# Side-chain swaps at a nanobody interface with UPF0102 protein GEV06_00765

The bacterial UPF0102 protein GEV06_00765 posed a problem of mixed chemistry. Its binding site spanned helices and strands where aliphatic side chains lay among arginines and glutamates, so a binder had to cover nonpolar surface while accommodating both charges. All structures and binding effects described here were computed, and none was measured.

Target sequence: MAADPRGTLGESGEILACRELVRHGYAILERRYRTRGGEIDIVAEHRRTIVFVEVKTRRTVSFGQPAEAVTWIKRRRLRAMARDYLSHRRLGDRACRFDVVTVLWPVGQRPTIEIIENAFEADAW

Starting nanobody: QVQLQESGGGLVQAGGSLKLSCTASGLEFSINGMGWFRQIARKKREFVASISPDGSTINYLDSVKGRFIISRDDAKNTLYLQMNSLKPEDTAVYYCAAGYVVRYGFREDQVDYWGQGTQVTVSS

Residues were numbered sequentially along each chain, without an antibody numbering scheme. Each candidate was built on the best design so far and compared with it.

## CDR3 across the helices and strands

By the model's reckoning, the Y104N variant was a far weaker binder than the starting design. In CDR3, Y104 had rested against the target's L29, E30 and R89. The variant could not be placed reliably, but a short amide plausibly covered much less of that patch than the ring had.

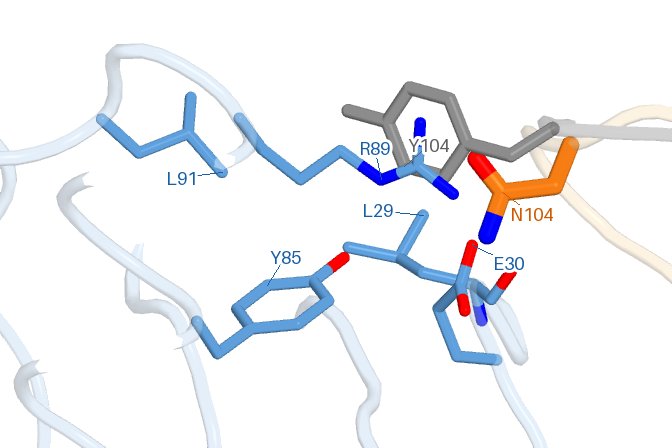
Y104N overlaid on the earlier pose near target L29, E30 and R89, with the old side chain gray, the new one orange and target residues blue. Each close-up shows one of several predicted models, with close polar atoms joined by dashes; the discussion ignores those that don't recur across predictions.

The binder with D112P was expected to bind much less avidly. D112, also in CDR3, had touched target I15 and formed a salt bridge with target R31. Proline removed both the charge and the backbone NH and may have strained the loop, although no dependable pose emerged to separate these effects.

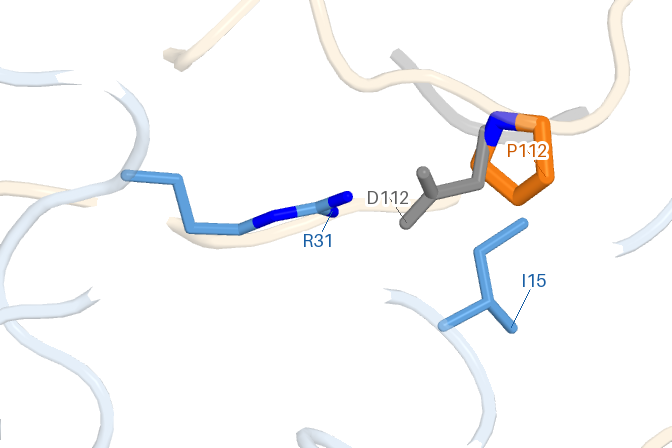
D112P overlaid on the earlier pose, beside target I15 and R31.

The predicted outcome of Y100E was a large loss of binding. Y100 of CDR3 had covered C18, R19 and V22 on a target helix, and the variant's position was uncertain. A carboxylate probably suited this largely nonpolar contact poorly, despite the nearby arginine.

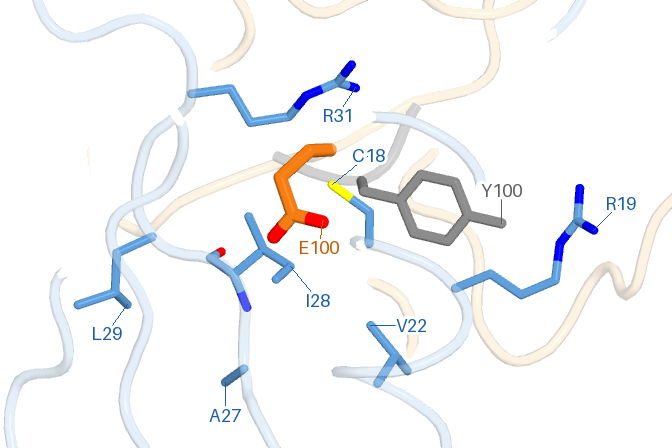
Y100E overlaid on the earlier pose, facing target C18, R19 and V22.

With Y100L, modelled binding was severely compromised, and no convincing complex formed. Leucine kept nonpolar character, so its result suggested that the helix patch also called for tyrosine's reach, flat ring or hydroxyl.

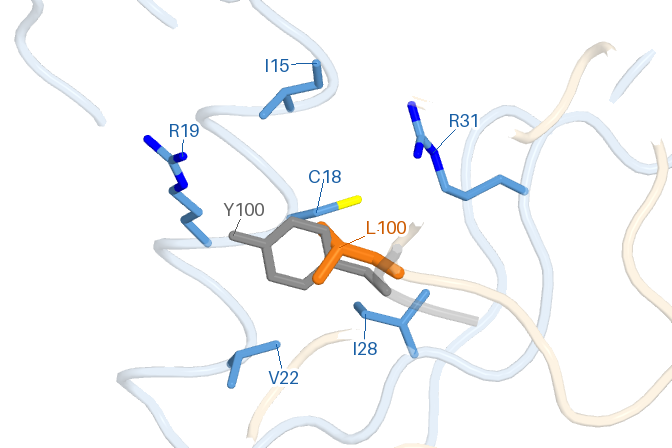
Y100L with target I15, C18, R19 and V22.

In predicted binding, the R103Q/Y104G/R107F/D112E variant was heavily impaired. These CDR3 swaps replaced the side chains at 103 and 104 that lay on target L29, the arginine that hydrogen-bonded to the backbone of target R32, and the aspartate paired with target R31. The pose was unresolved, and no single swap could be blamed.

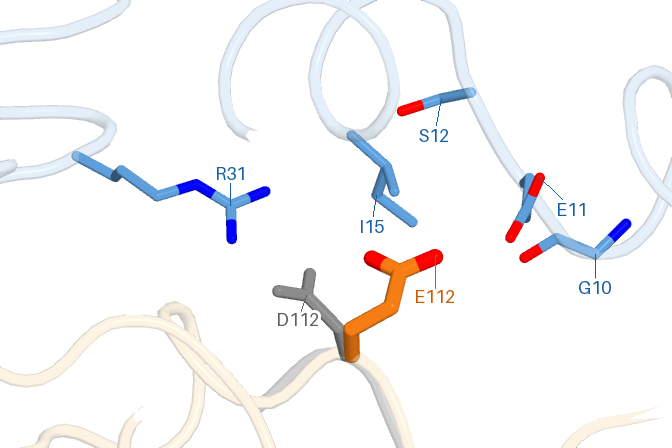
D112E overlaid on the earlier pose, near target S12, I15 and R31.

The model rated I31H/Y100L/Y104N/Y113S a far weaker binder and could not settle its placement. I31 of CDR1 had contacted target V22, while Y113 of CDR3 had only grazed target I15. Because two of the swaps had each been damaging alone, this candidate said little about the other two. The starting design remained the best so far.

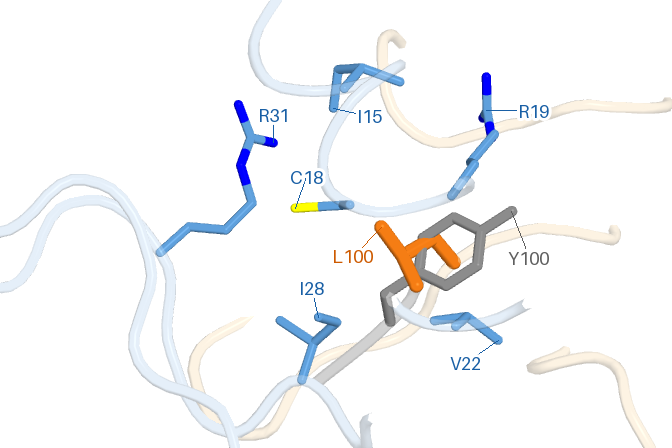
Y100L, one of this candidate's swaps, with target C18, R19 and V22.

## The strand around target R31, and CDR1

The binder with Q110E was expected to bind more avidly, and the swap was carried forward. Q110 of CDR3 had hydrogen-bonded to the backbone of target R31. Glutamate kept such a bond and added another to R31 through its own backbone. Elsewhere, binder Y100 gained a hydrogen bond to target R19, and binder R107 formed a salt bridge with target E30, which binder V101 no longer touched. The gain may therefore have reflected a better-seated loop.

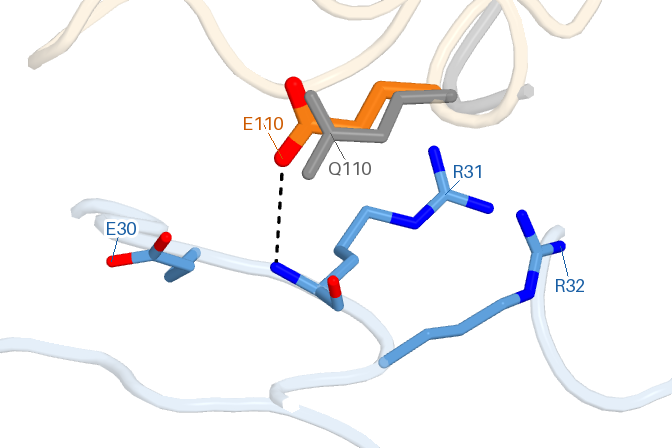
Q110E beside target E30, R31 and R32.

The computed outcome of I31L/Y100F/V101M/D109W was a large loss of binding, with no trustworthy pose. Phenylalanine lacked the hydroxyl available to Y100 for bonding to target R19, and tryptophan could not reproduce the salt bridge from CDR3's D109 to target R34. The other swaps reshaped side chains that had met target V22, I28 and R31. Their separate effects were unknown.

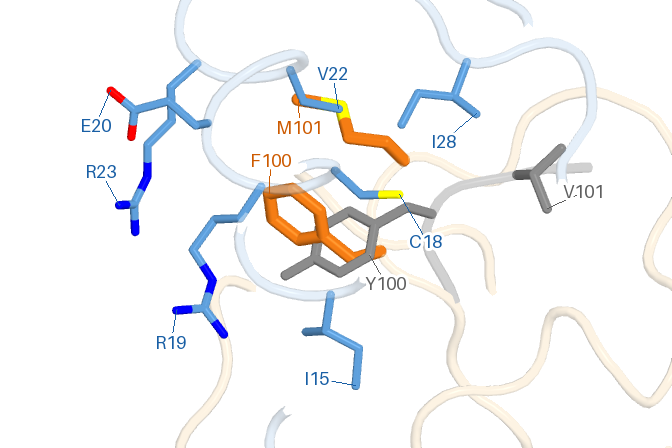
Y100F and V101M overlaid on the earlier pose, near target C18, R19, V22 and I28.

With E28D/S30D/G33A/D112A, predicted binding improved, and all four swaps were kept. In CDR1, position 28 lost its salt bridge to target R23, while positions 30 and 33 made no lasting contact before or after. A112 still lay against target I15 but gave up the salt bridge to R31. Binder V101 regained target E30 and binder E110 settled against target R31, while the hydrogen bonds from binder Y100 to R19 and from the D109 backbone to R32 disappeared. No swap could be credited alone, but the charge at 112 appeared dispensable in this combination.

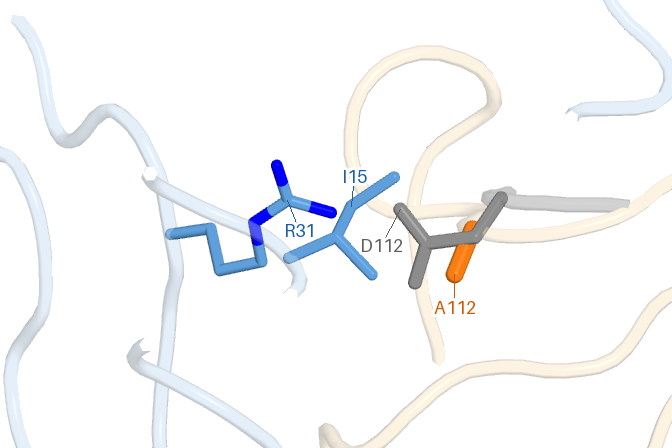
D112A with target I15 and R31.

In modelled binding, the I31D variant was badly impaired. Aspartate still touched target V22, as isoleucine had, and an unfavorable approach between binder E110 and target E30 went away. The likely cost was that of holding a charge against a nonpolar valine.

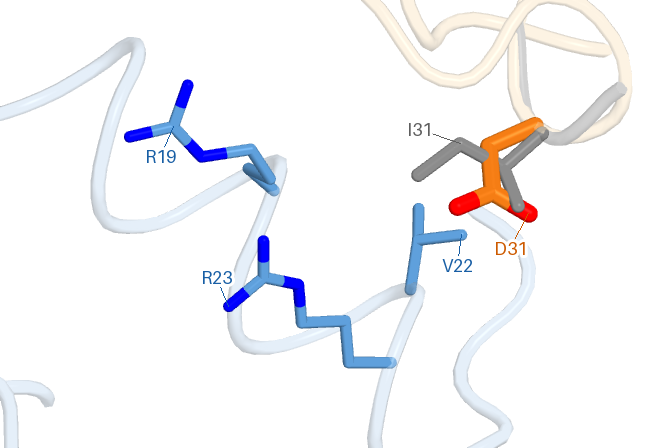
I31D near target R19, V22 and R23.

## The flanks and center of CDR3

By the model's reckoning, G99S made a stronger binder, and it joined the best design so far. Neither glycine nor serine, near the start of CDR3, maintained contact with the target, and binder R107 lost its hydrogen bonds to the backbone of target R31 and R32. The contacts did not explain the gain, although serine may have restrained the loop.

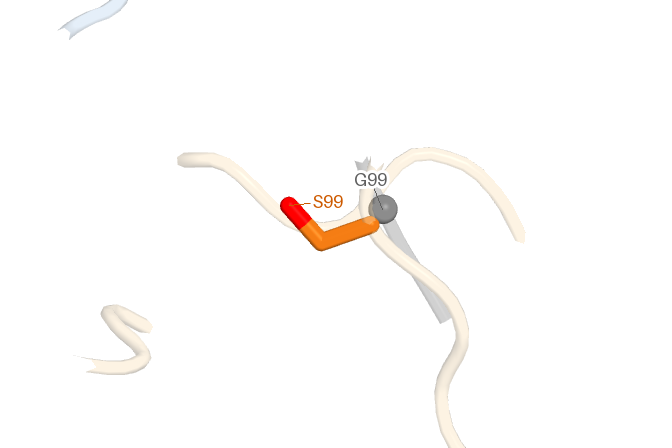
G99S, with no target residue close enough to be drawn.

The binder with A112N was expected to bind far less avidly. Asparagine touched target I15, as alanine had, and binder R107 recovered a hydrogen bond to the backbone of target R31. The amide may have been poorly satisfied beside I15, lacking the salt bridge that the original aspartate had made.

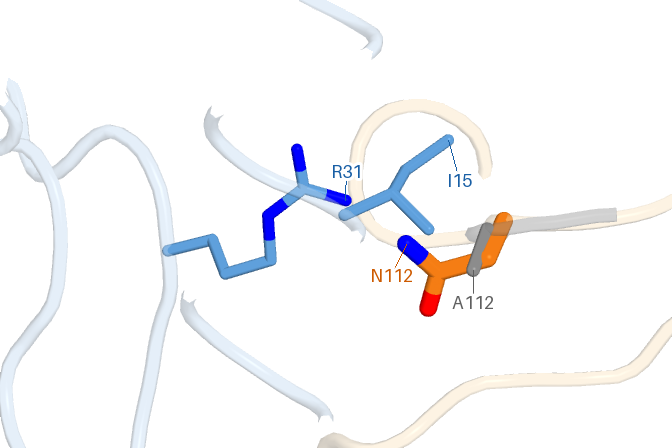
A112N beside target I15 and R31.

The predicted outcome of I31F/Y100I/E110W/A112E was a steep loss of binding. The swaps altered the contacts with target V22 and I15, removed the ring from the helix patch, and replaced the glutamate bonded to target R31. Without a reliable complex, the loss could not be apportioned.

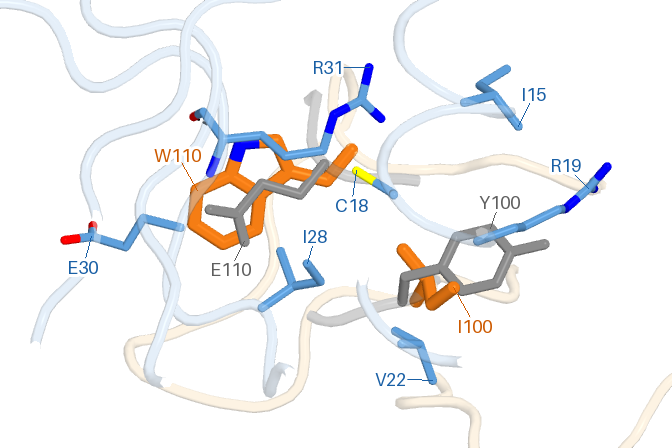
Y100I and E110W with target C18, R19, V22, E30 and R31.

With A112F, computed binding was severely compromised. The ring reached target C18 and R31 as well as I15, and binder R107 again bonded to the R31 backbone. However, binder Y104 left target L29, Y113 left target I15, and E110 lost its backbone hydrogen bond to target R31. The added bulk apparently displaced the loop.

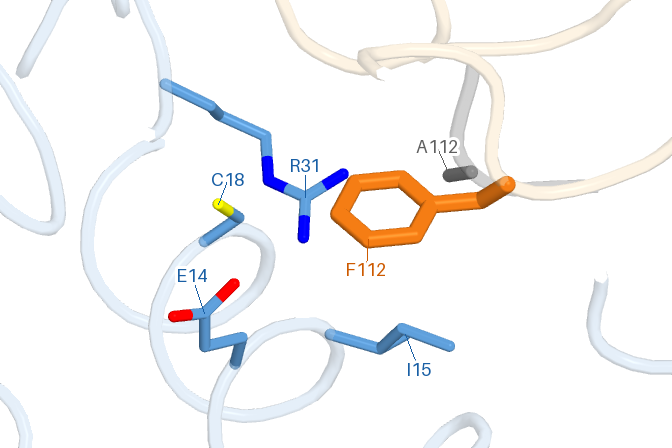
A112F among target I15, C18 and R31.

In predicted binding, the Y104R variant was impaired. Arginine made no persistent contact where tyrosine had covered target L29, E30 and R89, although binder R107 regained its bonds to the backbone of target R31 and R32. As with asparagine, losing the ring probably mattered, and target R89 may also have repelled the new charge.

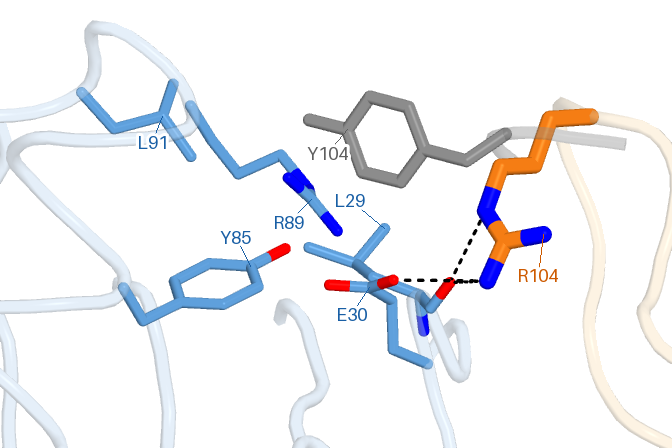
Y104R near target L29, E30 and R89.

## What the target wants from a binder

The best design overall carried E28D/S30D/G33A/G99S/Q110E/D112A and was predicted to bind far better than the start. In its confidently modelled complex, binder D28 did form a salt bridge with target R23.

Final nanobody: QVQLQESGGGLVQAGGSLKLSCTASGLDFDINAMGWFRQIARKKREFVASISPDGSTINYLDSVKGRFIISRDDAKNTLYLQMNSLKPEDTAVYYCAASYVVRYGFREDEVAYWGQGTQVTVSS

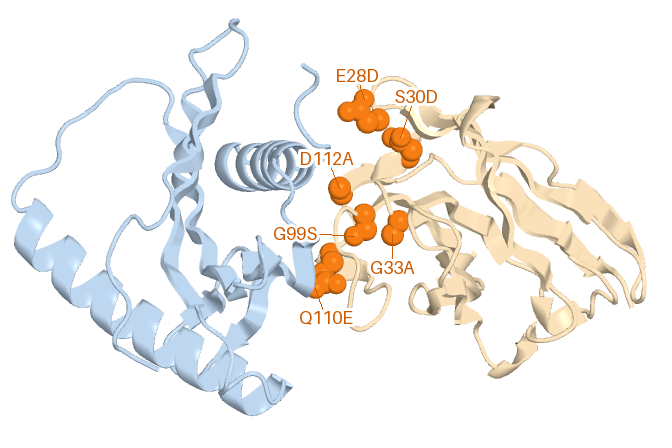
The final complex, with the target pale blue, the binder pale orange and side chains that differ from the start as orange spheres.

The predictions favored tyrosine at binder position 100, over target C18, R19 and V22, and at 104, over L29, E30 and R89. They also favored nonpolar isoleucine at 31 against target V22, glutamate at 110 bonded to target R31, and serine at 99. Alanine at 112 fitted against target I15, though it was introduced only in combination. Between the tyrosines, binder V101 and V102 lay along the target strand, with V102 and target I28 joined by a backbone hydrogen bond. Binder R103 and R107 paired with target E45 and E30, but these four positions were never tested singly.

The predictions argued against replacing either tyrosine with the nonaromatic residues tried, placing an acid at 31, or putting proline, asparagine or phenylalanine at 112. They favored preserving the fit of CDR3 over adding contacts with a bulkier side chain.